# Shaping a minibinder's interface with a HEAT repeat protein

The target was a PBS lyase HEAT domain protein repeat-containing protein from Methanomicrobiales, or possibly one domain of it: MMMTEKNNTETQLNSRTPIPELIKALGNEEKNIRKDAAEILGSIGEEAIAPLAALLGDEWWVVRYRACEALGLMKLPDAYPHLRAAVSDERDHVRYMAAKGLGRLGIPEAALDLAPLLEDENPYVRKMAAGSIARLRG

The starting design was an 85-residue minibinder: MLSEEEKEERIAELDRKYQYLWQILIGEAEKVDKMPADIKALIAAIAAEAAKGGYGSREQQQEIYRRMDEIIAELKRLREAVEAQ

A model of the two together, with the target as the first chain:
């Protein structure tokens, strides 16, 4: 009974939070909530891939960035085509996170997808791509 | 007119400001040991101005990010102007 009085204060995200709510939280106004949602979605794995892939078309780059983060944290091969597509995103922060995610997936052929980012206009994208290539080869 | 040494110093200062703003936007700031006080004050000023807009919480965050992008673009333009001198 007393636990139910506090039901309305249960707003924190966790692994029991439904995937649609976690997906919505990737666009939350609070940065920590966006990051937490990405981490939880990454730990859920396969079931989250399709909804995350859909978010790679979101108009706000922060949502696309967090979708890449979650896809990379999964470390699942089925995330690879989506992260590969995000390597050419118009926003440098999204390209950065896609490169990081590809390095995390550990799929050696992703080094070929990363190679053009060695010439990216943004120095942080270049550094991340080089680091991810090194990780994939080592 | 700036000497070559003065150009290099000015470019380095602009690059430092660019670095902090770019990394803060995505929450990678935990890899930046400390934020300079002037950057911290700039972010606080942007957040205060965005709060005046009457936006919902997500729209307010989008406005803060948009304003930071404008400053990042201006830093790039200033850097190019110094180089062209």
């Amino acid at each position: 009974m007393m636990m139910t009085e506090k039901n309305n204060t249960e707003t924190q995200l966790n692994s029991r939070t439904p995937i649609p709510e976690l997906i919505k939280a990737l666009g939350n106004e609070e940065k920590n909530i966006r990051k937490d949602a990405a981490e939880i979605l990454g730990s859920i794995g396969e079931e989250a891939i399709a909804p995350l892939a859909a978010l790679l078309g979101d108009e706000w780059w922060v949502v696309r960035y967090r979708a890449c983060e979650a896809l990379g944290l999964m470390k699942l091969p089925d995330a690879y085509p989506h992260l590969r597509a995000a390597v050419s995103d118009e926003r440098d922060h999204v390209r950065y996170m896609a490169a990081k995610g590809l390095g995390r997936l550990g799929i050696p052929e992703a080094a070929l997808d990363l190679a053009p980012l060695l010439e990216d206009e943004n120095p942080y994208v270049r550094k991340m791509a080089a680091g991810s290539i090194a990780r994939l080869r080592g | 007119m700036l000497s070559e040494e003065e150009k290099e110093e000015r470019i380095a200062e602009l690059d430092r400001k660019y670095q902090y703003l770019w990394q803060i936007l995505i929450g990678e700031a935990e890899k930046v040991d400390k934020m300079p006080a002037d950057i911290k004050a700039l972010i606080a000023a942007i957040a205060a101005e965005a709060a005046k807009g009457g936006y919902g919480s997500r729209e307010q965050q989008q406005e803060i990010y948009r304003r930071m992008d404008e400053i990042i673009a201006e830093l790039k333009r200033l850097r190019e102007a110094v180089e062209a001198q």

All structures and binding outcomes described here came from computation, not measurement.

The binder's first helix and the following loop lay across an aromatic surface formed by target Trp61, Tyr65, His93, Tyr96 and Tyr124. Its third helix met target Trp60 and Val62, along with the charged Glu29, Arg34, Asp58 and Arg91. Each trial made replacements in the running best binder, and these were carried forward only if the variant ranked better.

## The charged contacts

In the first trial, S57F/R58M/D69E ranked worse than the start. Binder Ser57 had rested against target Glu29, while binder Arg58 and Asp69 had formed salt bridges with target Asp58 and Arg91, respectively. Methionine cannot form a salt bridge, but the variant could not be placed reliably, so the cause remained open.

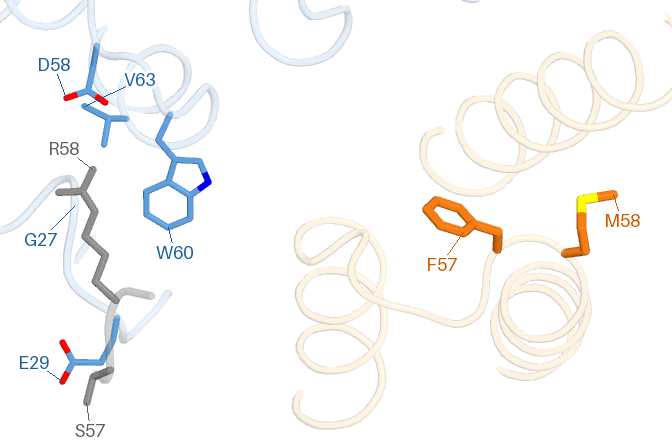
R58M and S57F, laid onto the earlier pose near target Glu29, Asp58 and Trp60, with old side chains gray, new ones orange and target residues blue. Here and below, any dashes link polar atoms that lie close in one sampled model; the text follows the consensus of the predictions, so the two can differ.

I24R/R58N was predicted to diminish binding. Binder Ile24 had hydrogen-bonded to target Lys31 through its backbone, and binder Arg58 had reached target Asp58 and Trp60. Asparagine is shorter than arginine and uncharged, although no dependable pose emerged to show whether that mattered.

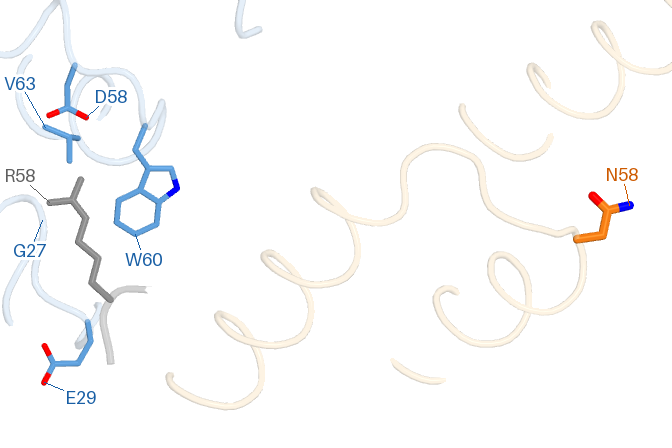
R58N, overlaid on the earlier pose beside target Asp58 and Trp60.

I26R/E28S/D69N gave a predicted loss. Binder Ile26 had nestled among target Trp61, Tyr65, His93 and Tyr96, and binder Glu28 and Asp69 had paired with target Lys100 and Arg91. The trial removed both acidic groups and added a positive charge, leaving the binder's placement uncertain and the individual effects unresolved.

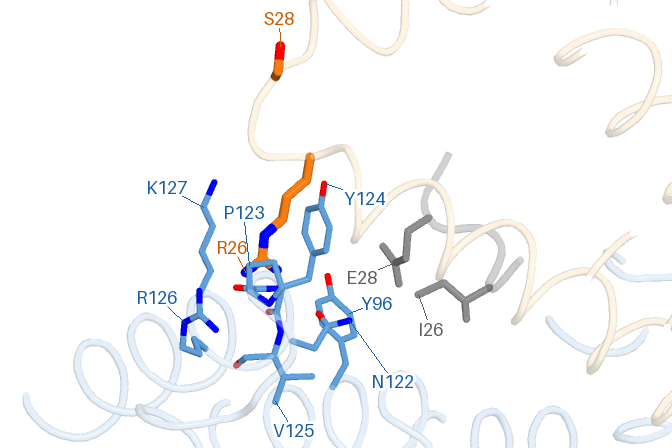
I26R and E28S, overlaid on the earlier pose with target Tyr96, Asn122 and Tyr124.

## The first helix, the loop and the aromatic surface

Q23F/E28P produced a large predicted gain and became the running best. Binder Gln23 had touched target Tyr124, whereas Phe23 lay against both Tyr96 and Tyr124, a plausible setting for a flat, nonpolar ring. Binder Pro28 gave up the salt bridge to target Lys100 and made no lasting contact, but it may have stiffened the loop.

The backbones of binder Ile26 and Gly27 also gained hydrogen bonds to target Arg66 and Lys31, respectively, while target His93 lost a hydrogen bond with binder Trp22 and its contact with binder Leu25. This trial alone could not divide the credit between the replacements.

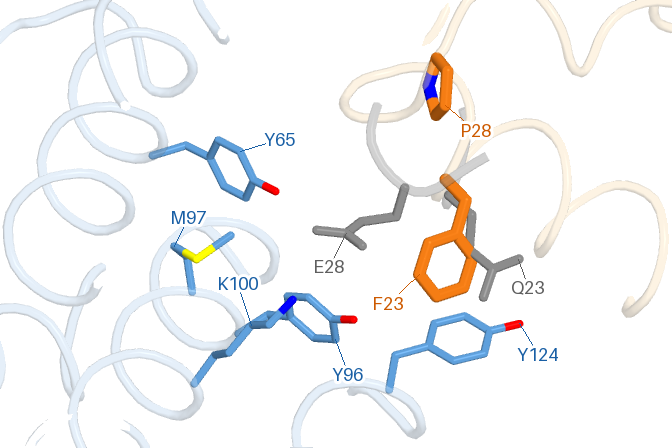
Q23F and E28P with target Tyr96, Lys100 and Tyr124.

I26S/Y65L ranked far worse than the new running best. Binder Ile26 had fitted against target Trp61, Tyr65 and His93. The binder's own Tyr65 had hydrogen-bonded to target Arg34 and leaned on Trp60, Trp61 and Val62. Serine offers less nonpolar surface and leucine lacks a hydroxyl, so either could have mattered, but the variant had no trustworthy pose.

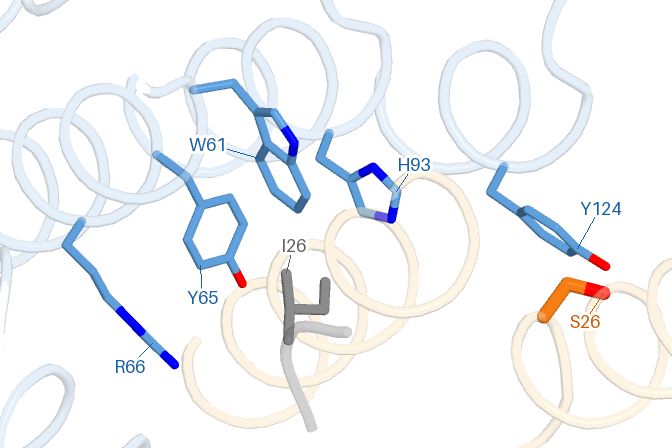
I26S, overlaid on the earlier pose near target Trp61, Tyr65 and His93.

F23E alone was predicted to destabilize the complex greatly. Where binder Phe23 had engaged target Tyr96 and Tyr124, glutamate only grazed Tyr124. A restored hydrogen bond between binder Trp22 and target His93 did not compensate. This isolated replacement suggested that contact with the target's tyrosine rings made position 23 valuable.

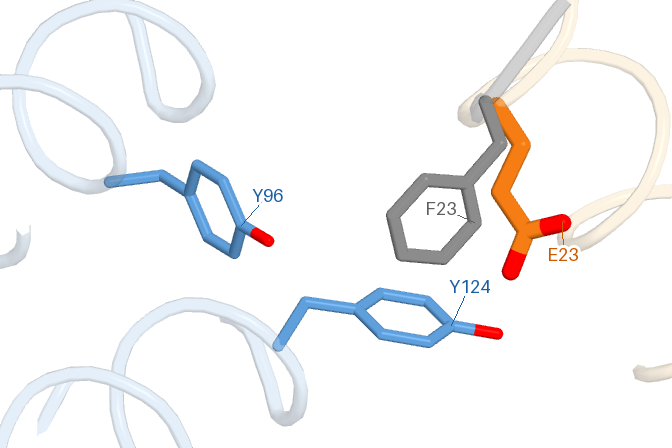
F23E beside target Tyr96 and Tyr124.

Q19L/I26E/S57P brought a large predicted loss. Binder Leu19 and Pro57 kept their predecessors' contacts with target Tyr124 and Glu29. Binder Glu26 left target His93 but formed salt bridges with Arg34 and Arg66. These contacts did not explain the loss. Proline can disturb a helix, though it was not tested alone here.

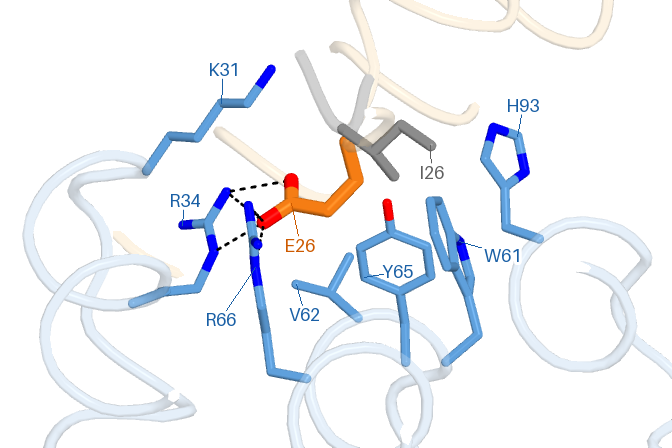
I26E among target Arg34, Trp61, Tyr65 and Arg66.

The W22L/L25M variant was predicted to bind far more weakly. Binder Trp22 had hydrogen-bonded to target Asp92 and spread across His93, Tyr96, Asn122 and Tyr124, while binder Leu25 had touched target Trp61. No reliable pose was obtained. Losing the broad indole ring was a plausible cause, though the paired replacements could not establish it.

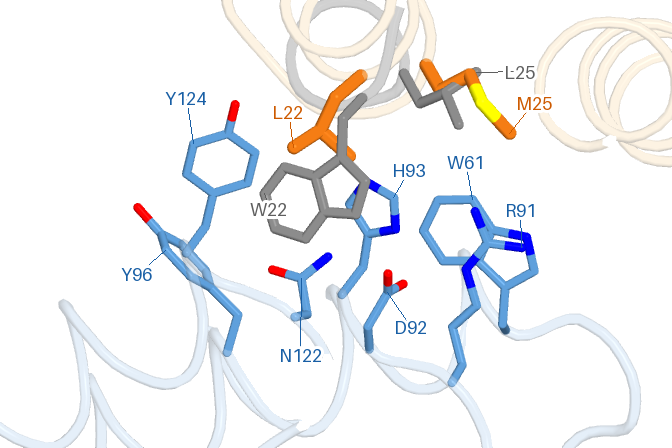
W22L and L25M, overlaid on the earlier pose with target Trp61, Asp92, His93 and Tyr96.

W22Y/R58T also ranked far worse. Tyrosine kept an aromatic ring at binder position 22, but without the shape or ring NH that tryptophan had presented near target Asp92. Threonine at binder position 58 lacked arginine's reach toward target Asp58 and Trp60. With the binding arrangement unresolved, either replacement could have been responsible.

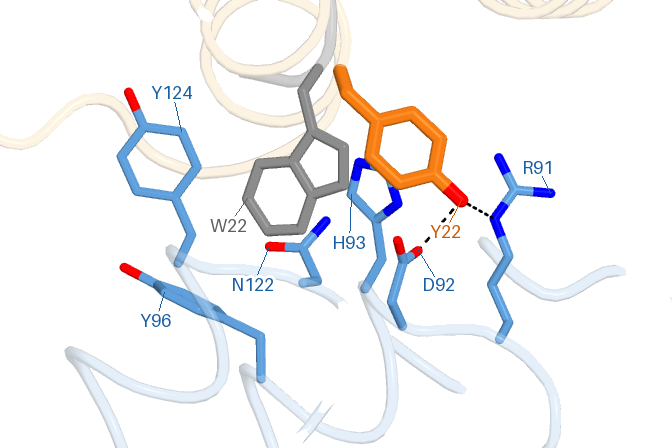
W22Y with target Asp92, His93, Tyr96 and Tyr124.

## Around target Glu29, Trp60 and Trp61

S57H/Q62N was predicted to destabilize the complex. Binder His57 added a hydrogen bond to target Glu29, and binder Asn62 hydrogen-bonded to target Trp60 where Gln62 had lain against it. The lost packing may have outweighed these bonds, since polar groups at a surface can already bond with water.

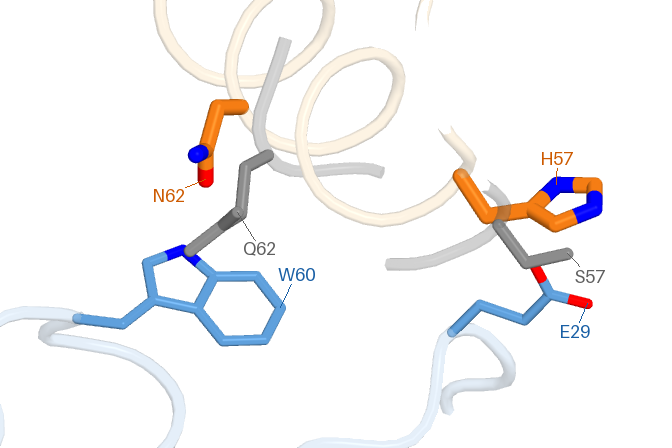
S57H and Q62N beside target Glu29 and Trp60.

Y18V/I26Y/Q62I ranked worse. Binder Val18 lost tyrosine's hydrogen bond to target Asn122 and scarcely reached Tyr124. Binder Tyr26 kept target Trp61 and His93 but lost Tyr65 and Arg66, while binder Ile62 still met target Trp60. The whole binder shifted, bringing its Pro28 to target Tyr65 and its Glu30 to target Lys35, and drawing its Leu25 off target Trp61. No single cause stood out.

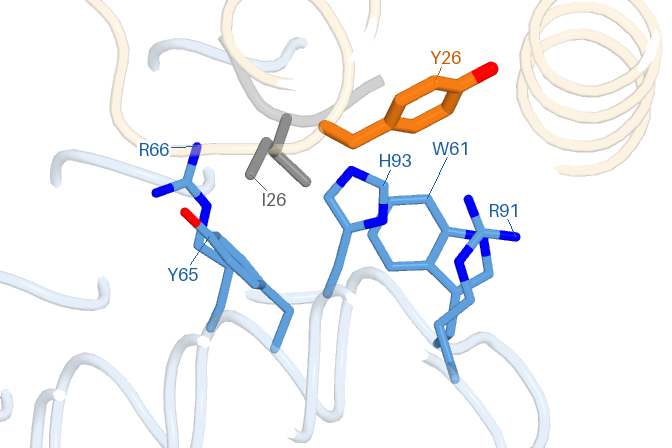
I26Y with target Trp61, Tyr65, Arg66 and His93.

F23L/L25F was predicted to diminish binding sharply. Binder Leu23 held neither of the target tyrosines that Phe23 had touched. Binder Phe25 added target His93 to its Trp61 contact, but neighboring Ile26 lost its hold on target Trp61 and Arg66. Together with F23E, this suggested that position 23 benefited from a ring, although Phe25 may have shared the blame.

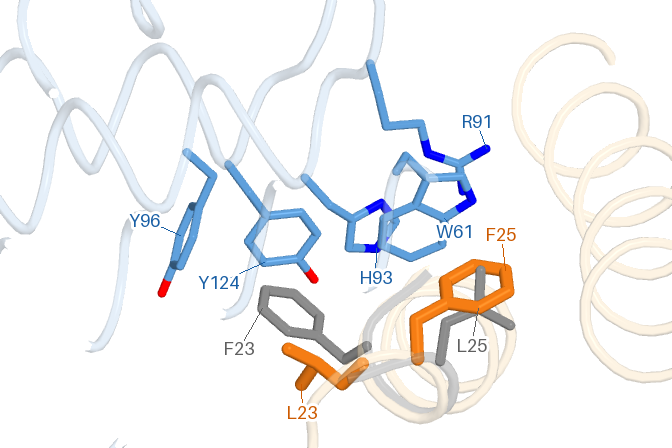
L25F and F23L with target Trp61, His93, Tyr96 and Tyr124.

I26M/G27E/K76N led to a predicted loss. Binder Met26 reproduced isoleucine's contacts, binder Glu27 retained the backbone hydrogen bond to target Lys31, and binder position 76 had no persistent partner before or after. The contacts therefore offered no explanation.

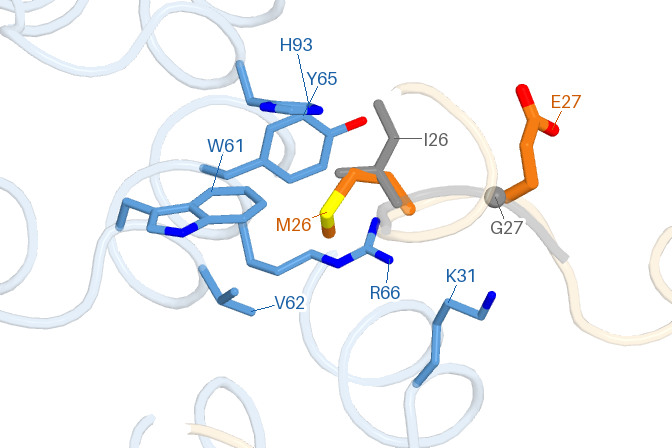
I26M and G27E near target Lys31, Trp61, Tyr65 and Arg66.

S57R/Q61S ranked about the same and was not kept. Both original residues had touched target Glu29. Binder Arg57 now formed salt bridges with target Glu29 and Glu30, and binder Ser61 bonded to the backbone of Glu29. Meanwhile, binder Arg58 lost its bridge to target Asp58 and binder Tyr65 left target Trp60, so gains and losses may have cancelled.

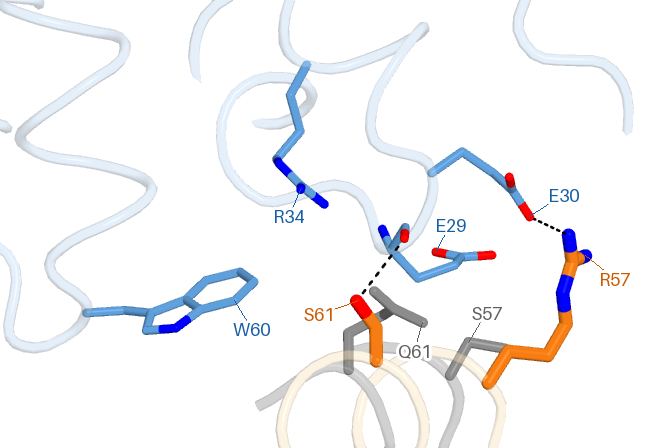
Q61S and S57R with target Glu29, Glu30 and Trp60.

L25M alone was predicted to boost binding, and it joined Q23F/E28P in the running best. Binder Leu25 had contacted target Trp61, whereas Met25 reached His93 as well, perhaps because its unbranched chain adapted more easily to the rings. Binder Tyr18 also gained contact with target Pro123. This result pointed to W22L as the likely source of the earlier W22L/L25M loss.

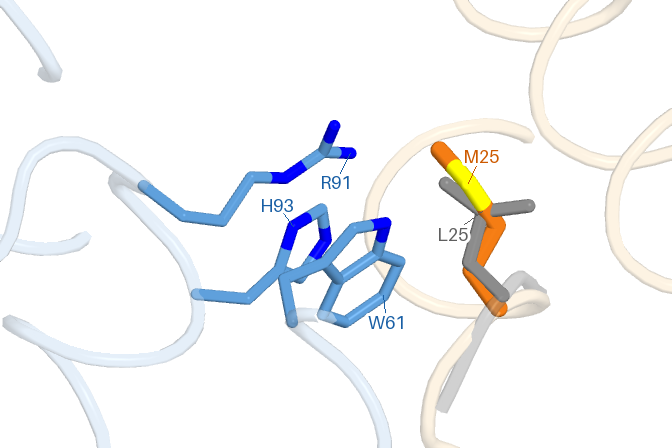
L25M beside target Trp61, Arg91 and His93.

With R58N alone, the design was predicted to bind more weakly. Binder Arg58 had paired with target Asp58 and lain against Trp60, but asparagine merely brushed target Gly27, Asn28 and Glu29. Binder Ser57 gained a hydrogen bond to target Glu29, and binder Tyr18 left target Pro123. Because S57R/Q61S had lost the Asp58 bridge at no net cost, reaching Trp60 may have been arginine's more important role.

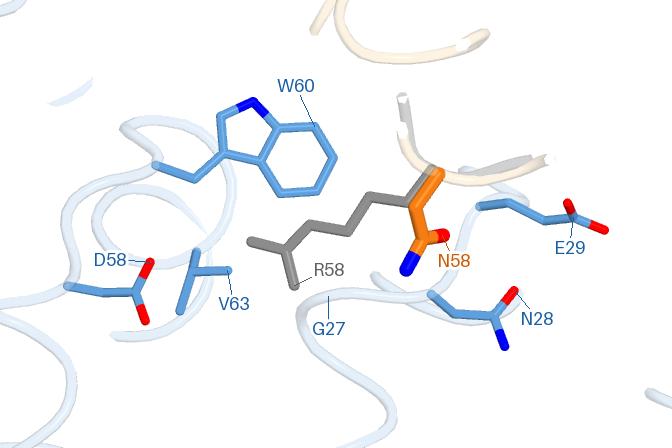
R58N with target Gly27, Asn28, Glu29, Asp58 and Trp60.

## The loop and the helices on either side

Q19M/I24A/I26E was predicted to stabilize the complex and became the running best. Binder Met19 stayed against target Tyr124, and binder Ala24 kept the backbone bond to target Lys31. Binder Glu26 gave up target His93 and Tyr96 but formed salt bridges with Arg34 and Arg66 while lying along Trp61, Val62 and Tyr65. Among the binder's backbone bonds, Met25 gained one to target Lys31 and Gly27 switched from Lys31 to target Tyr65. Binder Tyr65 lost contact with target Trp60.

Glutamate plausibly suited the target's arginines, yet the same bridges had accompanied a large predicted loss in Q19L/I26E/S57P. The difference presumably lay in the companion replacements or the presence of Met25, so Glu26 could not take sole credit.

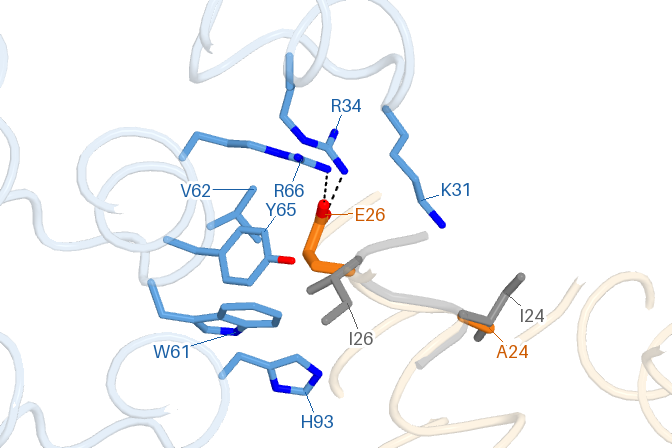
I26E and I24A with target Lys31, Arg34, Trp61 and Arg66.

D15V/S57N ranked far worse. Binder Asp15 had only skimmed target Tyr124, and binder Ser57 had rested on target Glu29. Valine is generally less favorable in helices, but the variant could not be positioned with confidence, and these modest contacts did not account for so large a loss.

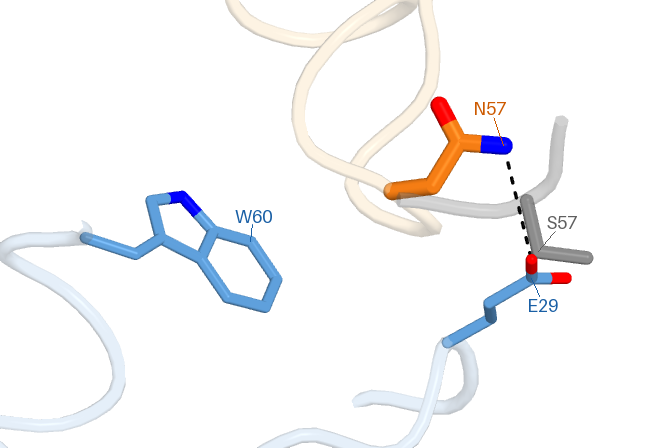
S57N near target Glu29 and Trp60.

## What this target wants from a binder

The best design overall carried Q19M/Q23F/I24A/L25M/I26E/E28P and ranked far better than the start: MLSEEEKEERIAELDRKYMYLWFAMEGPAEKVDKMPADIKALIAAIAAEAAKGGYGSREQQQEIYRRMDEIIAELKRLREAVEAQ

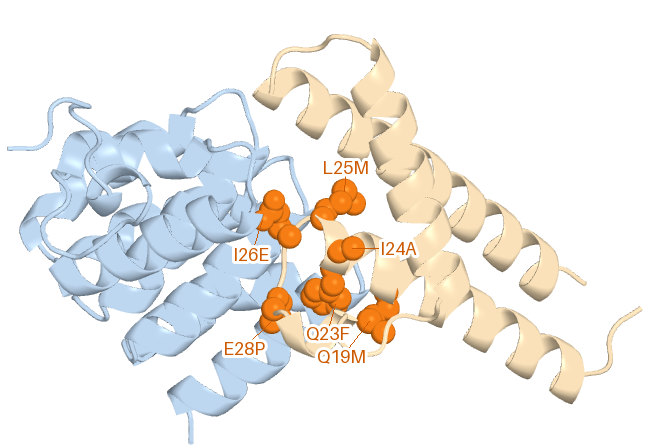
The whole final complex, with the target pale blue, the binder pale orange and side chains that differ from the start as orange spheres.

The predictions favored an aromatic core on the binder's first helix: Trp22 against target Asp92 and His93, Phe23 against target Tyr96 and Tyr124, and Tyr18 bonded to target Asn122. They preferred flexible methionine to leucine at binder position 25, beside target Trp61. In the binder's loop, Glu26 facing target Arg34 and Arg66 was favored in the company of Met19, Ala24 and Met25, while Pro28 came forward only together with Phe23.

On the binder's third helix, the predictions favored keeping the long Arg58 against target Trp60. Binder Tyr65 and Asp69 remained as partners for target Arg34 and Arg91, though neither was tested alone. The clearest things to avoid were an acid at binder position 23 and a short amide at 58, followed by smaller side chains at 22. Extra polar bonds around target Glu29 brought no predicted gain in the variants that formed them.